User: The target is small ribosomal subunit protein uS17 from Nitrosopumilus maritimus.

Target sequence: MTRNIGLKVKEPKRECEDKNCPFHGELAIRGKLFDGKVTGSKAKQTITLQKDAPVYFNKFKRYARGKSSIHAHVPGCIDVESGDNVLTAECRPISKSVSYVVVEVRS

Starting nanobody, numbered sequentially along the chain: EVQLVESGGGLVQPGGSLTLSCAASGFPFSIYSMAWYRQAPGKKRELVAYISDDGFIAYMKSVKGRFTISRDNAKNSVYLQMNSLRAEDTAVYYCAADGFSDDDDYWGQGTLVTVSS

Predicted structure:
Amino acid sequence: MTRNIGLKVKEPKRECEDKNCPFHGELAIRGKLFDGKVTGSKAKQTITLQKDAPVYFNKFKRYARGKSSIHAHVPGCIDVESGDNVLTAECRPISKSVSYVVVEVRS
Amino acid sequence: EVQLVESGGGLVQPGGSLTLSCAASGFPFSIYSMAWYRQAPGKKRELVAYISDDGFIAYMKSVKGRFTISRDNAKNSVYLQMNSLRAEDTAVYYCAADGFSDDDDYWGQGTLVTVSS
């Protein structure tokens, strides 16, 4: 049974038994979102994604455009490839470096 | 100094409309993702709508089709058009800027929306 995660997203078409799935497991998502492009994979069900983000340079007291990247968990019901645009939502830390979960793949 | 100033809140009848505005200053607005959150009395603050710097948009399920988020980078402003308002939309609405890390998030003071007969 697919849970309501509170966001309007294209729900996965298949079910999974991943307990870290926000749709089919018990993982609750929070309100903070991170949208970005998949640049690689760290481990099974863990991806790296990037987006442009402001970076503050304290030495110069100014902002510049940089890149921000995070690691995110991919639920068992969602397929993700390098180059995909994805939406992720903040969740409890699944591991030390993974506190976001993929909720939708966009083209 | 970073400032986010919400406006446009008020009392409205069920089925009515409001436009919320958020004027931003003190940071490079065009490269931040922006969001509207709301908090009803006794409830947790929840995301309402999100808009990225490159135009990616997400909504909470209960507002999709009724609310529209938009931004105007020339005016350093983000807007929330709220249509078909319901009593359950009554809350304090907050504008937020999503920075590089959790420490870089900025929040407005909130604007009250009351939907009541």
């Amino acid at each position: 049974m697919t849970r309501n995660i509170g966001l309007k997203v294209k729900e996965p078409k298949r079910e999974c038994e991943d307990k870290n799935c926000p749709f089919h497991g018990e993982l609750a998502i929070r309100g903070k979102l991170f949208d970005g492009k998949v640049t690689g994979s760290k481990a099974k069900q863990t991806i790296t994604l990037q987006k442009d983000a402001p970076v503050y340079f304290n030495k110069f007291k100014r902002y510049a455009r940089g890149k921000s990247s995070i690691h995110a968990h991919v639920p068992g019901c969602i397929d993700v490839e390098s180059g995909d645009n994805v939406l992720t939502a903040e969740c409890r830390p699944i591991s030390k470096s993974v506190s976001y979960v993929v909720v939708e793949v966009r083209s | 100094e970073v400032q986010l100033v919400e406006s446009g809140g008020g009392l409205v009848q069920p089925g009515g409309s409001l436009t919320l505005s958020c004027a931003a200053s003190g940071f490079p607005f065009s490269i931040y993702s922006m969001a509207w959150y709301r908090q009803a009395p006794g409830k947790k603050r929840e995301l309402v709508a999100y808009i990225s710097d490159d135009g990616f948009i997400a909504y909470m399920k209960s507002v999709k089709g009724r609310f529209t988020i938009s931004r105007d980078n020339a005016k350093n402003s983000v807007y929330l058009q709220m249509n078909s308002l319901r009593a359950e939309d009554t809350a304090v609405y907050y504008c937020a800027a999503d920075g590089f890390s959790d420490d870089d998030d900025y929040w407005g003071q909130g604007t009250l929306v009351t939907v009541s007969s």

All structures and binding effects here are computed predictions, not measurements. What does F56Q do to the nanobody?

Advisor: This mutant is predicted to bind worse. F56, in CDR2, rests against the target's D35, L87 and R106. The mutant cannot be placed reliably on the target, but a smaller, polar glutamine probably covers that patch less well than a ring. The starting design remains the parent.

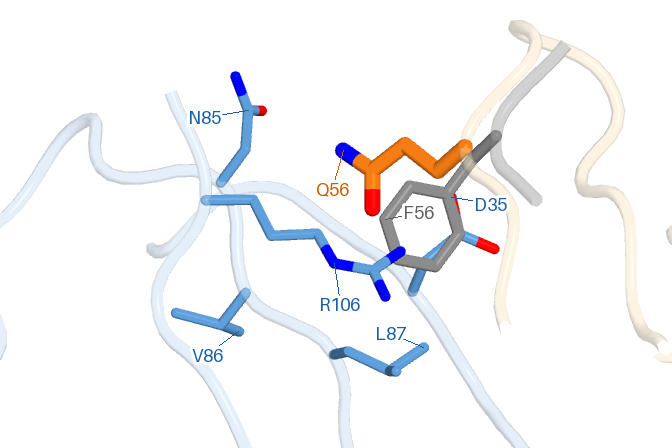
F56Q, with the old side chain gray, the new one orange, and target residues including D35, L87 and R106 blue. Each close-up shows one of several predicted models, with close polar atoms joined by dashes; the text follows the consensus of the predictions, so the two can differ.

User: What about S52G, also in CDR2?

Advisor: It is expected to reduce affinity, so the parent stays. S52 only grazes the target's D35, and the mutant's binding geometry is uncertain. So light a contact explains little, though glycine removes a hydroxyl and may loosen the loop.

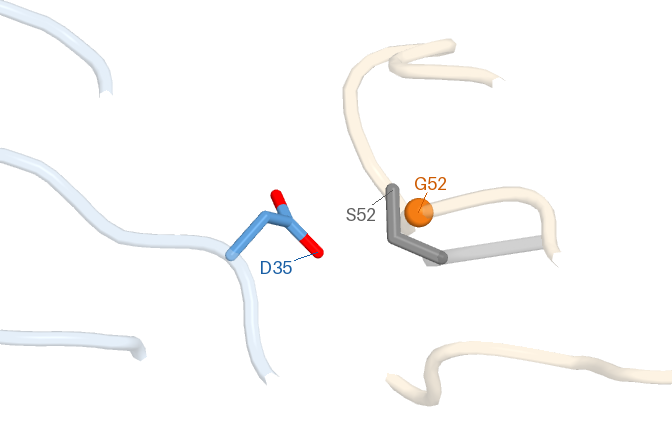
S52G beside the target's D35.

User: And D98W, in CDR3?

Advisor: This mutant is predicted to bind far better and becomes the parent. D98 forms a salt bridge with the target's K32, whereas tryptophan lies across K32, L33 and F34. The binder's K61 also gains contact with target G6 and L7. Burying a largely nonpolar patch appears to be worth more than the charge pair.

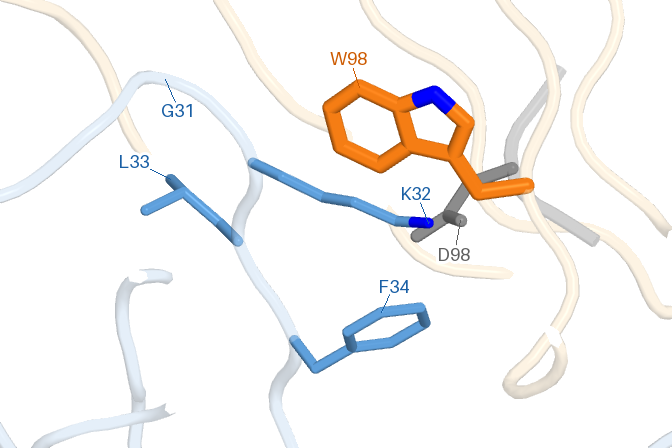
D98W with target residues G31, K32, L33 and F34.

User: How does I31E fare on that parent?

Advisor: It is predicted to bind worse and is dropped. I31, in CDR1, touches the target's P54. Glutamate keeps that contact and adds a salt bridge to target R65, while the binder's P28 also reaches P54. These gains don't explain the result; perhaps stripping water from a charge beside proline costs more than the bridge returns.

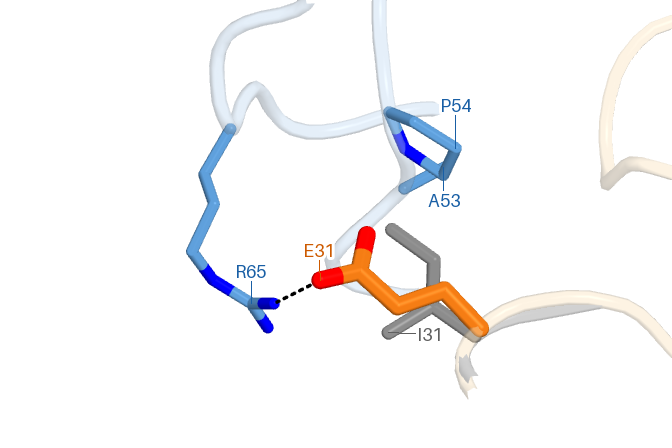
I31E with the target's A53, P54 and R65.

User: What happens with G99L?

Advisor: The mutation is expected to enhance affinity, and it joins D98W in the parent. G99, in CDR3, brushes the target's F34, and leucine extends that light contact to P54 and Y63. Nearby, the binder's W98 gains a hydrogen bond to the target's L33 backbone, and its F100 meets target L49 and S69. Binder Y32 and Y37 lose packing against target P54 and G31, and binder S33 loses its hydrogen bond to K51. Leucine may help mainly by settling its CDR3 neighbours.

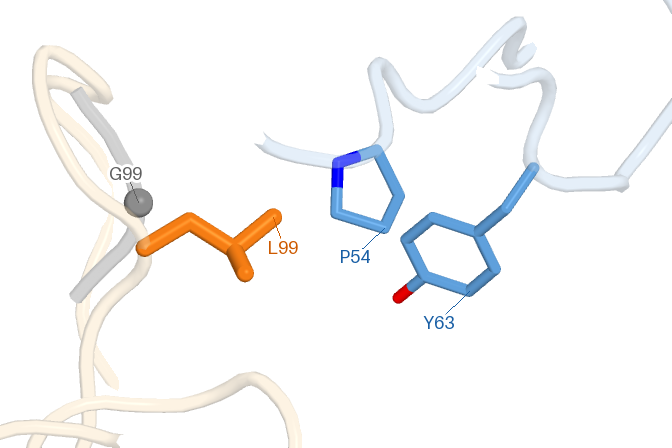
G99L with target residues P54 and Y63.

User: What is the effect of Y50V?

Advisor: The mutant is predicted to bind far worse, so Y50 stays. This CDR2 tyrosine leans on the target's L33 and hydrogen-bonds to D35. No dependable model of the mutant complex emerges, but valine has no hydroxyl and is probably too short to replace the ring.

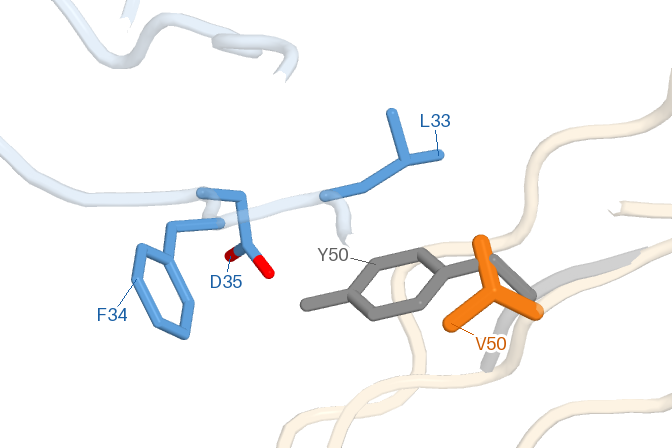
Y50V laid onto the parent's pose, with target L33, F34 and D35.

User: How about D53Y?

Advisor: Predicted binding is about the same, and the parent is kept. D53, in CDR2, has a salt bridge to the target's K51. Tyrosine instead lies against target K51 and A53 and hydrogen-bonds to the D52 backbone. The binder's D54 gains contact with K51, while its D102 loses a backbone hydrogen bond to target K32. The gains and losses seem to cancel.

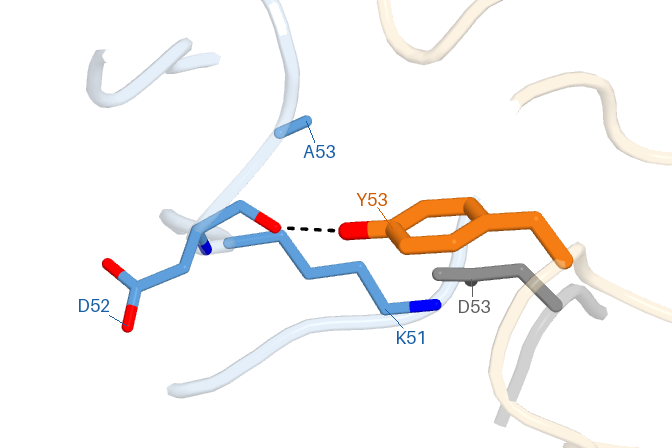
D53Y with the target's K51, D52 and A53.

User: And I57D?

Advisor: It is expected to reduce affinity and is not carried forward. Both residues at this CDR2 position make a backbone hydrogen bond to the target's R106, so the contacts leave the difference unexplained. Isoleucine may support the local backbone shape better than aspartate does.

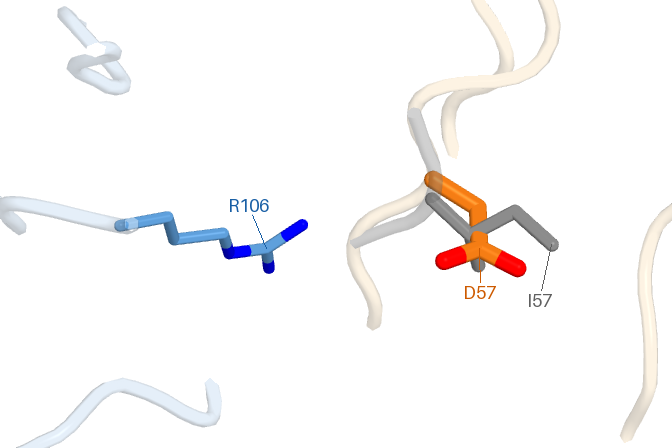
I57D beside target R106.

User: Back at position 53, what does D53E do?

Advisor: No real change in affinity is expected, so D53 stays. Glutamate preserves the salt bridge with the target's K51 and adds some packing against it. With aspartate, glutamate and tyrosine faring alike, the position looks tolerant.

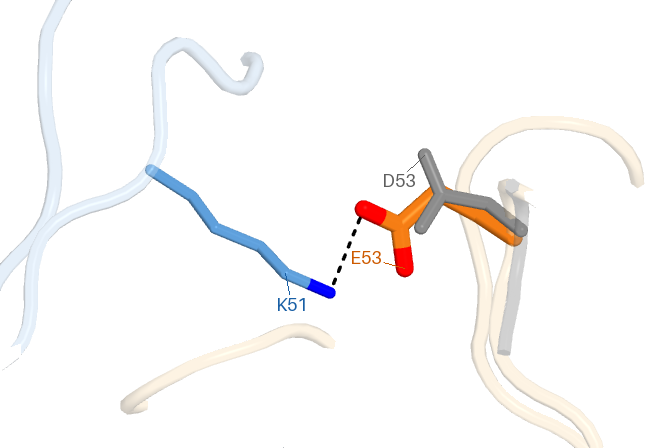
D53E beside target K51.

User: What about S52R?

Advisor: This mutant is predicted to bind far worse and is set aside. Serine sits at the fringe of the target's D35 and K51, and the arginine mutant has no trustworthy placement. Arginine could in principle pair with D35, but it may be too bulky here, and K51 could repel it. Together with S52G, this suggests a site suited to a small polar side chain.

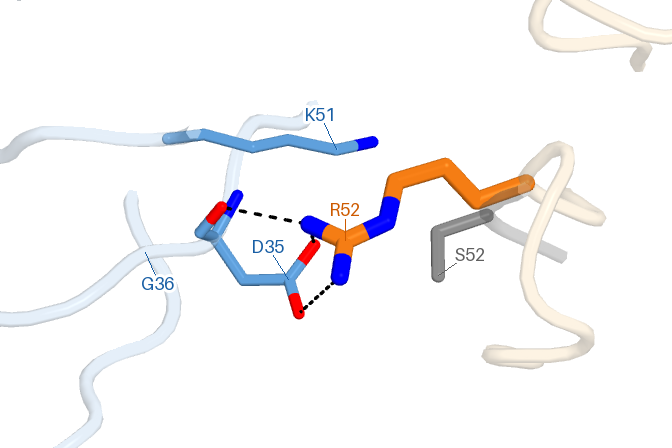
S52R with target residues D35, G36 and K51.

User: How does F56W compare with the parent?

Advisor: It is predicted to bind better, making the parent D98W+G99L+F56W. Tryptophan keeps phenylalanine's contacts with the target's D35, L87 and R106 and also reaches N85, V86 and E104. The binder's F100 picks up contact with D35 too. Given the glutamine result, a broad aromatic face seems to suit these target strands.

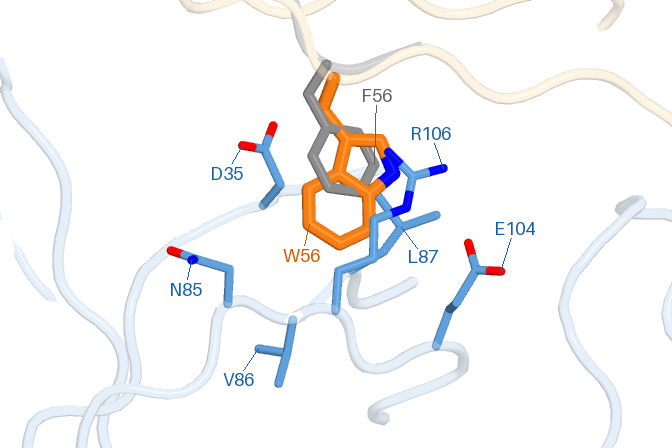
F56W with the target's D35, N85, V86, L87, E104 and R106.

User: What does Y59E do?

Advisor: The mutation is expected to reduce affinity, so the parent stands. This CDR2 position keeps its backbone-to-backbone hydrogen bond with the target's K8, and glutamate adds packing there. Elsewhere, binder Y32 gains contact with target Y63, while binder F100 loses D35. The cause is unclear, though the tyrosine ring may help support the binder's own structure.

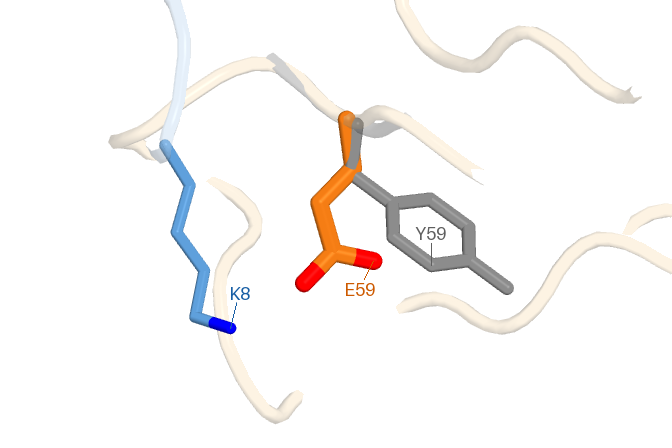
Y59E beside target K8.

User: And Y59F?

Advisor: Predicted affinity is essentially unchanged, and Y59 is retained. The backbone hydrogen bond to target K8 persists. The hydroxyl seems dispensable, while the contrast with glutamate suggests that a ring, or the absence of charge, matters.

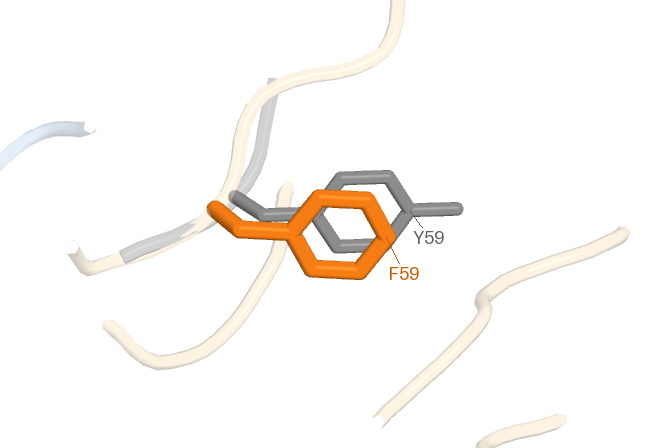
Y59F, with no target residue close enough to be drawn.

User: What happens with I31L?

Advisor: It is predicted to bind about as well as the parent, which keeps I31. Leucine meets the target's P54 just as isoleucine does. Either nonpolar shape apparently suits the proline better than glutamate's charge.

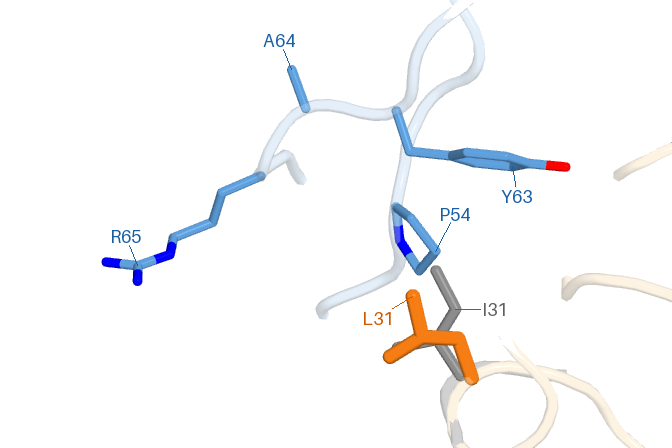
I31L with target residues P54, Y63, A64 and R65.

User: How about L99F?

Advisor: This mutant is predicted to bind worse, so L99 stays. Leucine skims the target's F34 and P54, whereas phenylalanine presses against A53, and the binder's neighbouring F100 loses contact with target D35. The rigid ring may nudge the loop out of place, with leucine offering a useful size between glycine and phenylalanine.

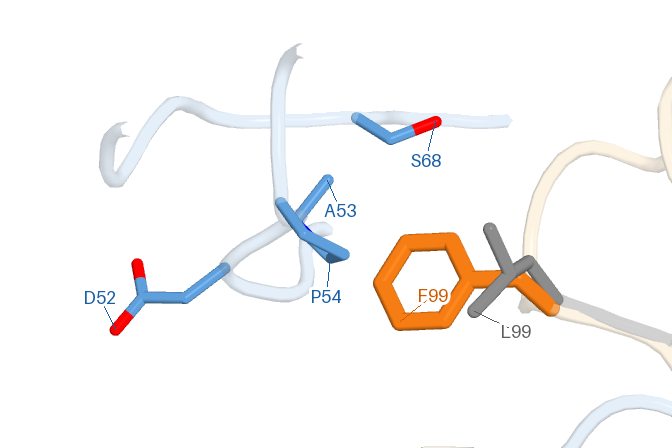
L99F with the target's D52, A53, P54 and S68.

User: And F100W?

Advisor: It is expected to reduce affinity and is not kept. F100, in CDR3, nestles among the target's F34, D35, L49, Q50, K51, S68, S69 and I70. Tryptophan, although larger, loses D35, L49 and Q50. The binder's W98 also loses packing against target L33, and its D103 loses a backbone hydrogen bond to target K32, though its D105 gains a salt bridge there. The pocket seems to fit phenylalanine, with little room for more.

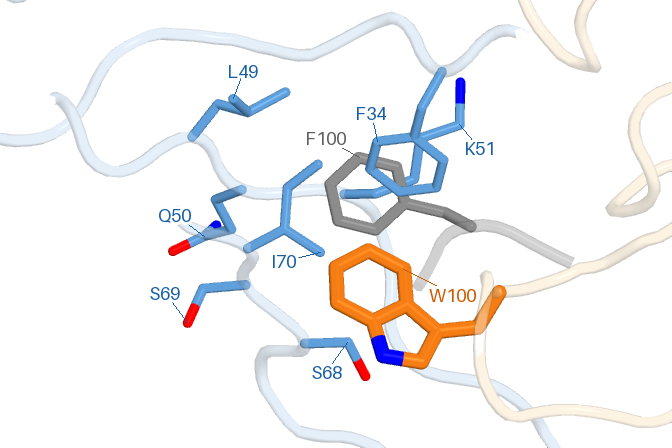
F100W with target residues including F34, K51, S68 and I70.

User: Which design ranks best overall, and what does this target want from a binder?

Advisor: The best is D98W+G99L+F56W, which is predicted to bind far better than the start and has a confidently modelled interface.

Its sequence: EVQLVESGGGLVQPGGSLTLSCAASGFPFSIYSMAWYRQAPGKKRELVAYISDDGWIAYMKSVKGRFTISRDNAKNSVYLQMNSLRAEDTAVYYCAAWLFSDDDDYWGQGTLVTVSS

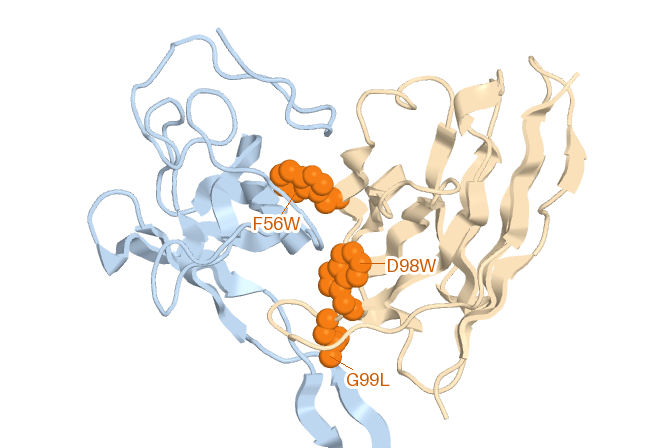
The whole final complex, with the target pale blue, the binder pale orange, and the side chains of D98W+G99L+F56W as orange spheres.

The predictions favor aromatic side chains from CDR2 and CDR3 gathered around the target's K32 to D35 stretch and the adjoining strands. In CDR3, that means tryptophan at 98 over target K32, L33 and F34, a medium-sized nonpolar residue such as leucine at 99, and phenylalanine at 100. In CDR2, they favor tyrosine at 50 and a small serine at 52, both hydrogen-bonded to target D35 in the final model, along with tryptophan at 56 for the patch around target L87 and R106.

There is more freedom elsewhere in the binder. Position 31 accepts isoleucine or leucine, 53 takes aspartate, glutamate or tyrosine, and 59 takes tyrosine or phenylalanine.

The predictions argue against acidic residues at 31, 57 and 59, against replacing the rings at 50 and 56 with smaller side chains, and against glycine or arginine at 52. Extra bulk is favored where there seems to be surface left to cover, as at 56 and 98, but not beyond leucine at 99 or phenylalanine at 100.